The surface this binder covers on its target, an SRPBCC family protein from Chloroflexota, has two sides. One is a helix carrying hydrophobic side chains beside positively charged arginines, with a loop leading into it. The other is a turn between strands, offering a leucine and exposed backbone.

Target sequence: MIKIEQSVVINRPIEEVFAFVTDYETHLQWQSGVLEAKITSEGPLGVGSQYTYMMQLLGRRLETAGEITEHEPPSKHGWKATSGPFPVFQGGFLFEAVDGSTKVTMVTEAEAGGFFKLAEPLALRMTQRQLETSLNNLKDLLEA

The starting design was a 72-residue helical minibinder: SKEEEAEELEEEIEEKLDEMEELVEFYEEKLDRLANTNPEKYEIAFKEFEKKMSILQKELEELIKKKKELLQ

Modelled complex:
């Protein structure tokens, strides 16, 4: 089991950042390794909404589907995978207003199964870097 | 001192993890390109990656073990 979080401060109001981050169609633009992300359920986004995600790692595509487990605008958005290659794969976003800016914290939890058979310390570092890269991309995109 | 030795081992572990991440980054770009253009070369490159990573993972495990023994 790995649990990683990373944070970035984005010079935009919390409502704007929350709305952008929870718009799943934007994730391919800033989430490292993501090829497609979308909400597949009908109705307003909330707890129980469903999503699909397509990622690529080391030349292999990883498809997951899941559901939203927390949705508390403008401060919290959580998800968990309900299908895919990982026994446990879940996470979320926390948003905190900081002097007119927004601190975004990304959390990822995964049970490191036999996928790619990488040592846990390396998987931890890779996940940390993926989150860090994604948040830096998000910052650059929103502050553009 | 034991504190200095433990700090040096932590630095060696971090350097090893940096090396392993660089290997992943190098092969990920190559594997991403080959996956769609040349499946045969993809498999060769992937096996090469696994061999190199296996060596580094063994070295990492040895460093971690050495640190644990020092702190007992």
């Amino acid at each position: 089991m790995i649990k990683i979080e990373q944070s970035v401060v984005i010079n935009r109001p919390i409502e704007e950042v929350f709305a952008f981050v929870t718009d799943y169609e934007t994730h391919l633009q800033w989430q490292s390794g993501v090829l497609e992300a979308k909400i597949t359920s009908e109705g307003p986004l909330g707890v129980g909404s469903q999503y699909t995600y397509m990622m690529q790692l080391l030349g292999r595509r990883l498809e997951t589907a899941g559901e939203i487990t927390e949705h508390e605008p403008p401060s919290k958005h959580g998800w968990k995978a309900t299908s895919g290659p990982f026994p446990v794969f879940q996470g979320g976003f926390l948003f905190e207003a900081v002097d007119g800016s927004t601190k975004v914290t990304m959390v990822t939890e995964a049970e490191a199964g036999g996928f790619f058979k990488l040592a846990e310390p390396l998987a931890l570092r890779m996940t940390q870097r993926q989150l860090e890269t994604s948040l830096n991309n998000l910052k650059d995109l929103l502050e553009a | 001192s034991k504190e200095e030795e433990a700090e040096e081992l932590e630095e060696e572990i971090e350097e090893k993890l940096d090396e392993m991440e660089e290997l992943v980054e190098f092969y990920e770009e190559k594997l991403d390109r080959l996956a769609n253009t040349n499946p045969e070369k993809y498999e060769i490159a992937f096996k090469e990656f696994e061999k190199k990573m296996s060596i580094l993972q063994k070295e990492l495990e040895e460093l971690i073990k050495k640190k644990k023994e020092l702190l007992q």

All structures and binding effects here were computed, not measured, and could be mistaken.

The binder's first helix, including positions 14 to 36, stretched from target arginines R125 and R129 to the turn at L58 and G59. Its second helix, including positions 42 to 60, ran back toward target L118, A119, P121 and L122. Each trial edited the best binder so far, called the baseline.

Trial 1 made L31A and D32N. Binder L31 had rested against target L58, while D32 hydrogen-bonded to target Q56 and the G59 backbone. The predicted binding outlook was positive. Both new residues kept those contacts, and binder E28 also reached target L57. Less bulk or less charge may have helped the helix settle against the turn, though neither edit was tested alone. Both entered the baseline.

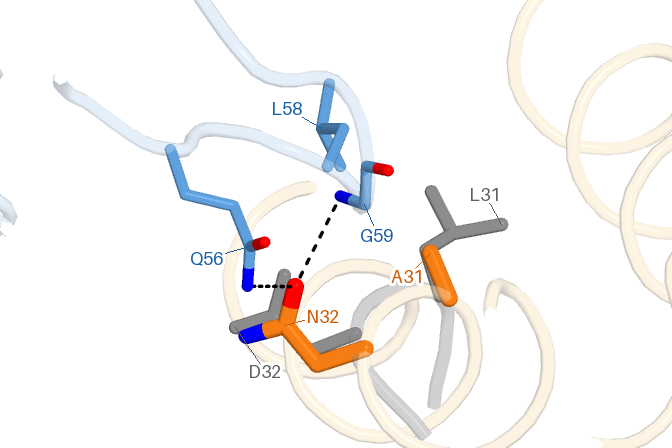
L31A and D32N near target Q56, L58 and G59, with old side chains gray, new ones orange and target residues blue. Here and below, any dashes link polar atoms that lie close in one sampled model; the text follows the consensus of the predictions, so the two can differ.

Trial 2 combined E28K, N32R and F49M. Binder E28 and N32 had hydrogen-bonded to the target turn's backbone, and F49 had touched target L58. With these edits, the binder was predicted to grip far worse. It could not be placed reliably, leaving no contacts to read. Perhaps the added positive charges were unwelcome near target R60 and R61.

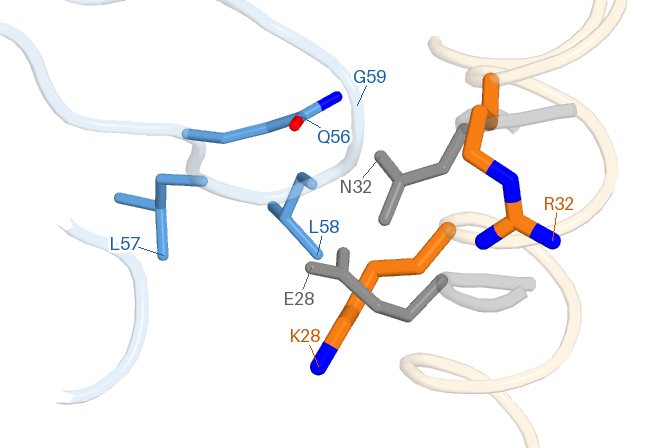
E28K and N32R beside target Q56, L57, L58 and G59.

Trial 3 tried E14Q, E28A and F46D. Binder E14 had formed a salt bridge with target R125, E28 had held the turn, and F46 had lain against target L58, R60 and F116. The model showed a large regression from the baseline. No dependable pose emerged, plausibly because a charge pair, a backbone hydrogen bond and aromatic packing were removed together.

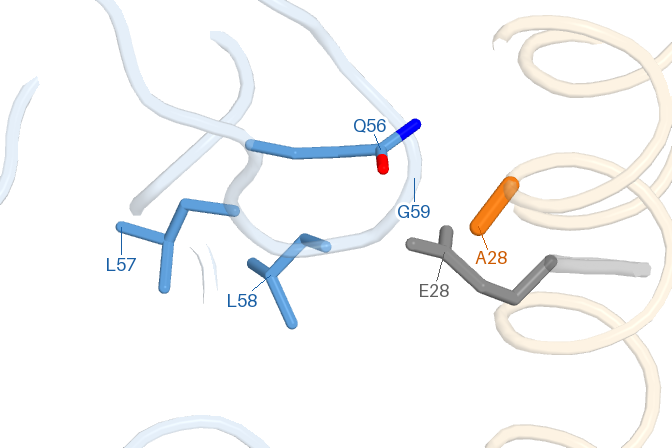
E28A beside target Q56, L57, L58 and G59.

Trial 4 paired N36E with M53F. Binder N36 had no lasting partner, while M53 touched target L122. Applied to the baseline, the pair was predicted to disfavor binding. E36 gained a salt bridge to target R61, and F53 met target L118 and L122, but binder Q57 lost target A119 and binder V24 lost target M126. The rigid ring may have displaced neighbors that flexible methionine accommodated.

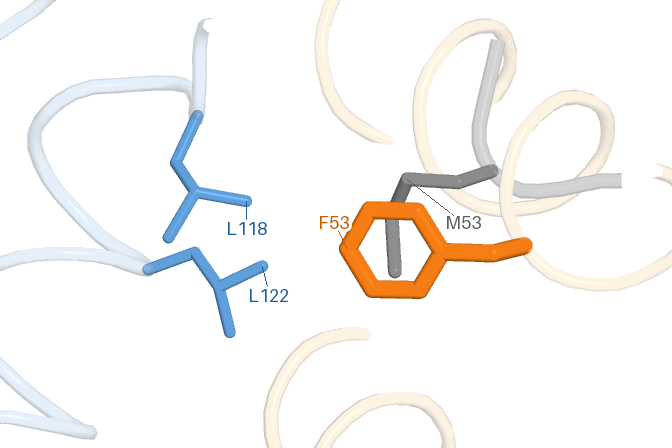
M53F with target L118 and L122.

Trial 5 made E14L and F46H, replacing a partner of target R125 and the ring against target L58, R60 and F116. The computed binding outlook was strongly negative. The binder's placement became uncertain. Leucine cannot form a salt bridge and histidine is more polar than phenylalanine, so either edit could have been responsible.

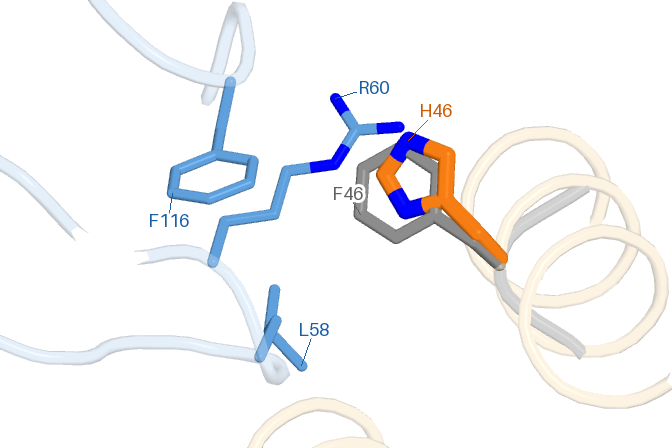
F46H overlaid on the earlier pose, with target L58, R60 and F116.

Trial 6 shortened three side chains through E14D, M53V and Q57N. Binder E14 had paired with target R125, M53 had met target L122, and Q57 had hydrogen-bonded to the target backbone at K117 and A119. The modelled grip was worse. D14 kept its salt bridge, but V53 only grazed L122, and N57 bonded to the backbone of target L118 instead. Lost reach along the second helix was a likely cause.

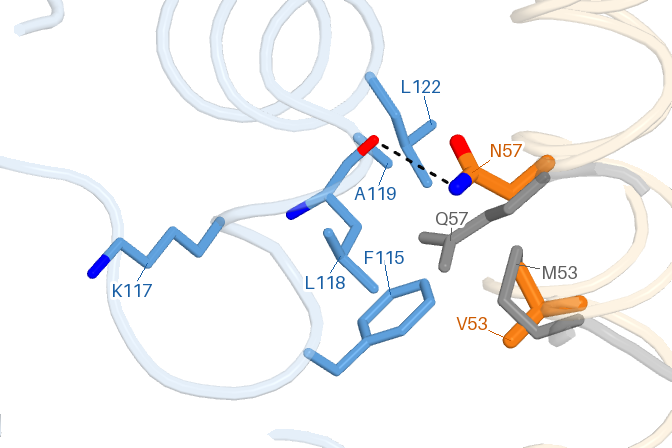
Q57N and M53V with target F115, K117, L118, A119 and L122.

Trial 7 brought E28S, A35F and Q57G. Binder E28 and Q57 had bonded to target backbone on opposite sides of the site, and A35 had sat against target G59. Predicted binding fell far below the baseline. S28, F35 and G57 merely brushed target L58, R61 and L118, respectively, and binder F46 lost target F116. Removing the backbone anchors probably loosened both sides.

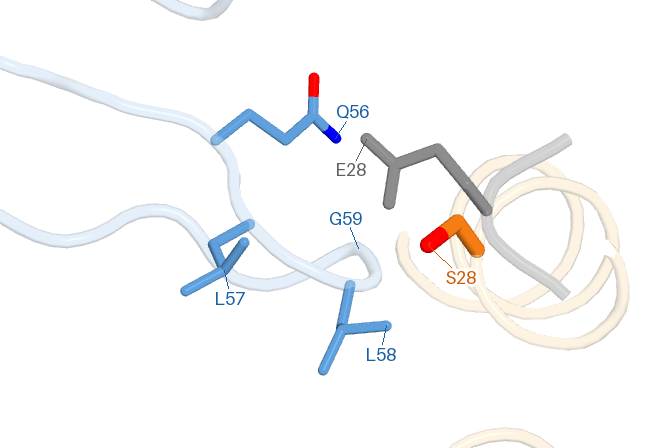
E28S near target Q56, L57, L58 and G59.

Trial 8 tested E21V and M53Y. Binder E21 had formed salt bridges with target R125 and R129, and M53 had leaned on target L122. In the model, the edits disfavored binding. V21 touched both arginines without pairing charges, although binder E25 picked up R129. Y53 took over the bond to target A119's backbone from binder Q57. Lost charge, crowding by another ring at position 53, or both could explain it.

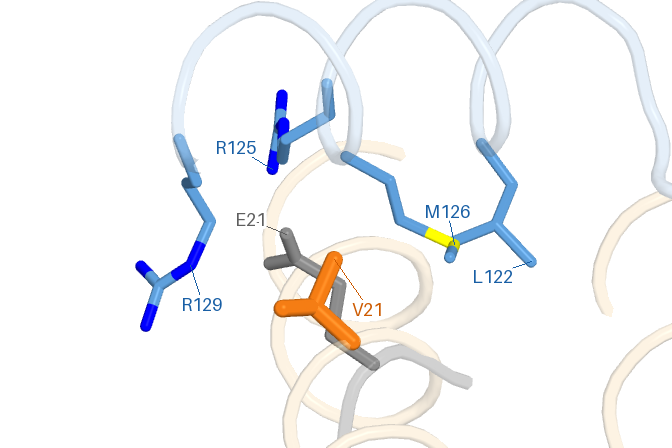
E21V with target L122, R125, M126 and R129.

Trial 9 combined E21Q, N32D and L60K. Binder E21 had bridged the target helix's arginines, N32 had bonded to target Q56 and G59, and L60 had skimmed target A119 and P121. The predicted outlook for binding was sharply negative. No trustworthy arrangement was found. Removing an acid and adding a lysine may have made the binder a poorer match for that positively charged helix.

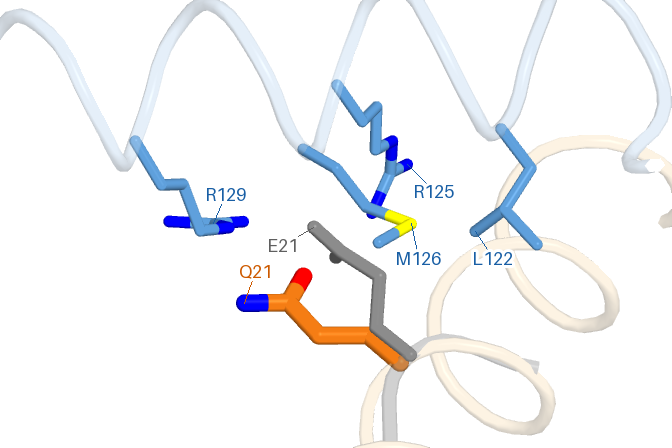
E21Q overlaid on the earlier pose, with target L122, R125, M126 and R129.

Trial 10 made E21I and F46D, changing the acid between target R125 and R129 and the ring beside target L58, R60 and F116. This binder was expected to grip worse. I21 contacted both helix arginines plus target L122 and M126. Binder D46 and E50 formed salt bridges with target R60, as did binder E25 with R129. Apparently these gains could not replace the original charge pairing and aromatic packing.

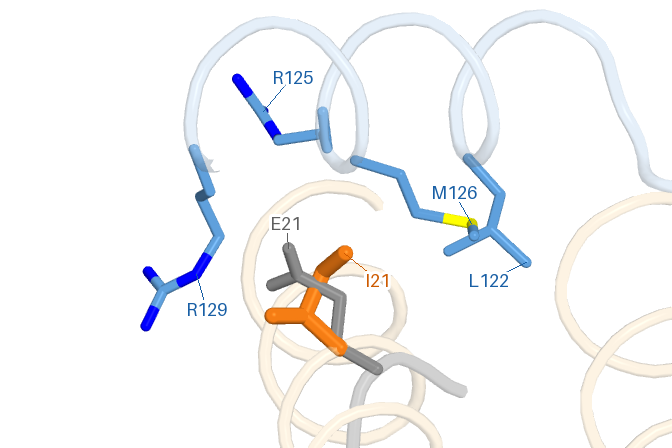
E21I among target L122, R125, M126 and R129.

Trial 11 tried E21G and E28A, at the residues holding the target helix's arginines and the target L58 backbone. The prediction was a steep regression from the baseline. The binder adopted a different pose, with G21 faintly contacting target L58 and G59, and A28 grazing target L122. The original side chains may have kept the first helix aligned across the site.

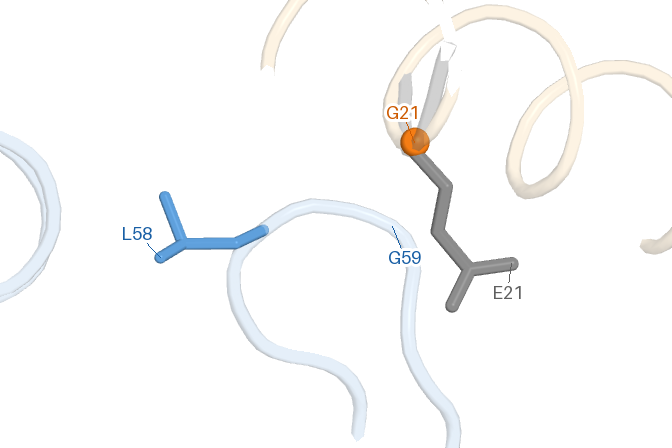
E21G near target L58 and G59, with the old binder overlaid on the variant's pose.

Trial 12 paired E21Q with L60T. Binder E21 had engaged target R125 and R129, while L60 lightly met target A119 and P121. Together the edits were predicted to disfavor binding heavily. Q21 lay against R129 with no salt bridge, and T60 had no stable contact. Binder E25 paired with R129, but binder Q57 lost some of its hold on the target loop. Since glutamine nearly matches glutamate in shape, charge probably mattered, though L60T may have contributed.

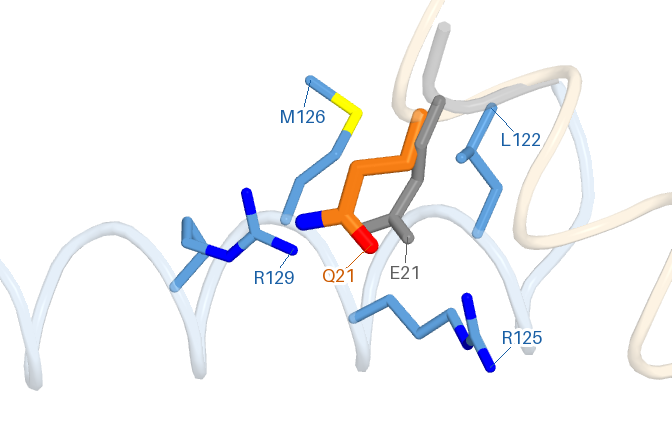
E21Q with target L122, R125, M126 and R129.

Trial 13 introduced L17E, E21F and E28W. Binder L17 had nestled against target P121, L122 and R125, with E21 at the arginines and E28 at the turn. The computed binding outlook was very negative. No pose was convincing. A charge in a hydrophobic spot and bulky rings replacing polar anchors were all plausible causes.

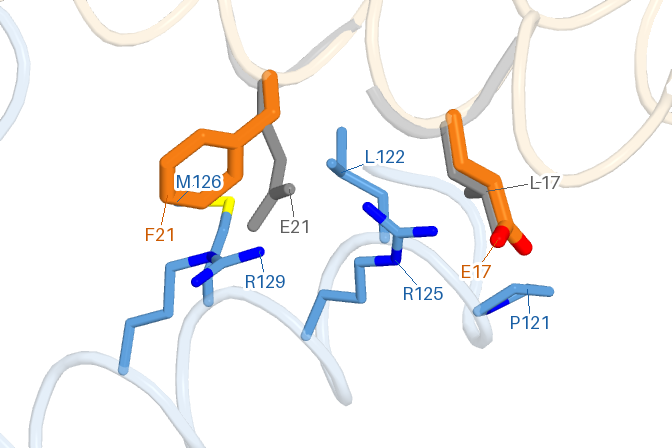
E21F and L17E overlaid on the earlier pose, with target P121, L122, R125, M126 and R129.

Trial 14 made A35L, Q57F and L60F. Binder A35 had touched target G59, Q57 had bonded to the target loop, and L60 had brushed target A119 and P121. The predicted grip was much worse. L35 still met G59, F57 lay on target L118 and A119, and F60 reached P121, but binder F46 lost target F116. Phenylalanine's side chain cannot make glutamine's hydrogen bonds, and extra hydrophobic bulk seemingly did not compensate.

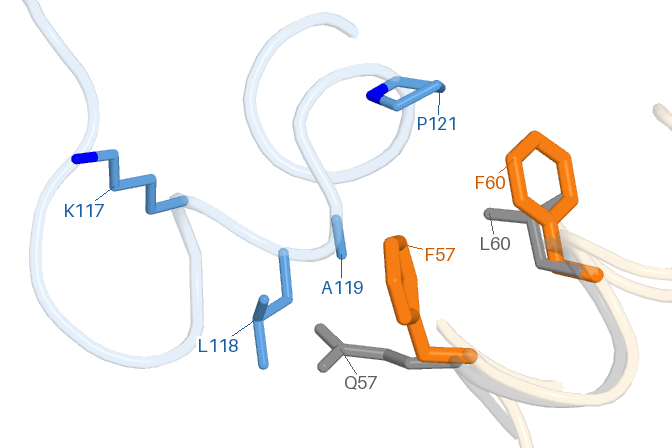
Q57F and L60F with target K117, L118, A119 and P121.

Trial 15 tested L17Y, D18N and F46I. Binder L17 had covered target P121, L122 and R125, D18 had paired with R125, and F46 had met target L58, R60 and F116. Modelled binding dropped far behind the baseline. Y17 lost L122, N18 traded the salt bridge for a hydrogen bond, and I46 only skimmed L58 and R60. These losses probably added up.

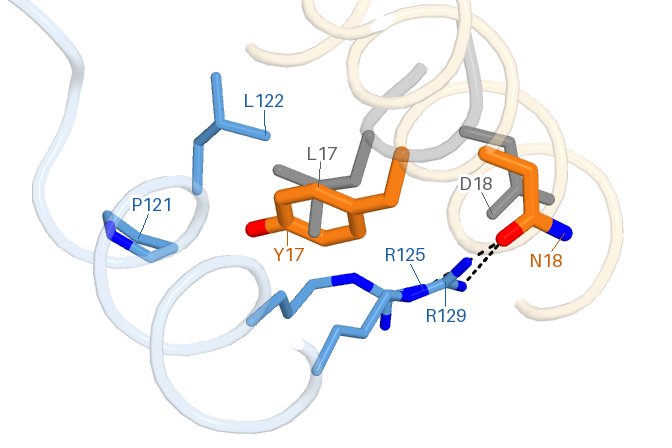
L17Y and D18N with target P121, L122, R125 and R129.

Trial 16 combined E28N, A31L and N36E. Binder E28 had touched target L57 and L58 and bonded to the latter's backbone, A31 had met L58, and N36 had lacked a regular partner. Applied to the baseline, these edits were predicted to favor binding. N28 kept the backbone bond, the restored L31 lay against L58, and E36 formed a salt bridge with target R61, while binder N32 lost its bond to target Q56. Moving an acid to where it had a positive partner may have helped, though N36E had also appeared in the unsuccessful trial 4 and was never isolated. All three edits were kept.

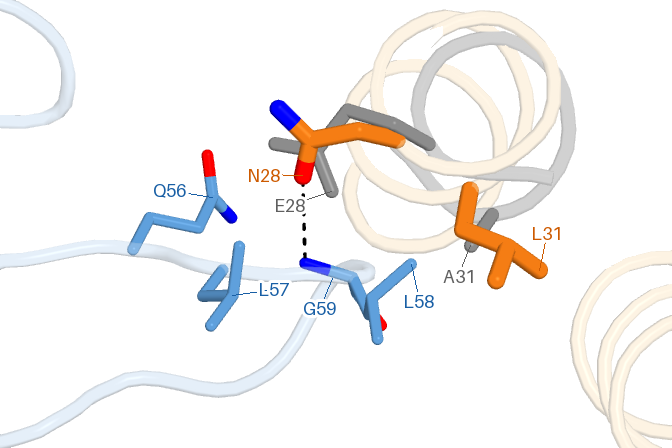
E28N and A31L beside target Q56, L57, L58 and G59.

That design was the best overall, with a confidently modelled interface and better predicted binding than the start. With position 31 back to leucine, its net edits were E28N, D32N and N36E.

Final sequence: SKEEEAEELEEEIEEKLDEMEELVEFYNEKLNRLAETNPEKYEIAFKEFEKKMSILQKELEELIKKKKELLQ

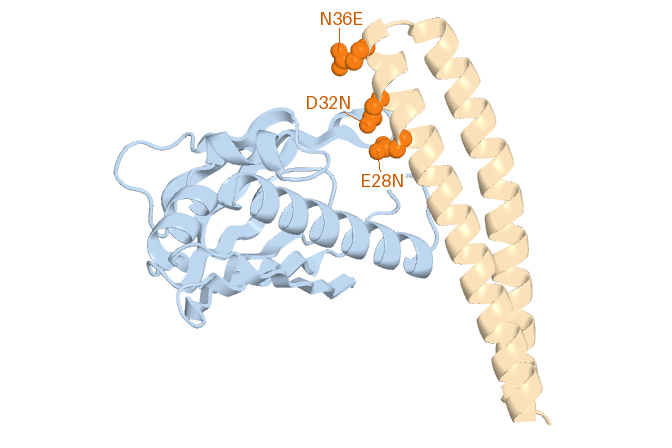
The final complex, with the target pale blue, the binder pale orange and side chains that differ from the start as orange spheres.

Because edits always came in groups, lessons about single positions are inferences. At the target helix, the predictions favor acids at binder positions 14, 18 and 21 facing target R125 and R129, with binder L17, M20, V24 and a flexible M53 covering the hydrophobic patch of target P121, L122 and M126. At the target loop, they favor a glutamine at binder position 57, long enough to bond to the backbone of target A119.

At the turn, they favor backbone hydrogen bonds from binder N28, N32 and Y42, a small A35, and an acid at position 36 facing target R61. Binder L31 and F49 cover target L58, and binder F46 lies against target R60 and F116. The changes to avoid are those seen in designs predicted to bind worse: neutralizing binder E21, replacing F46, losing the hydrogen bonds at 28 or 57, putting a ring at 53, and adding positive charge near the target's arginines.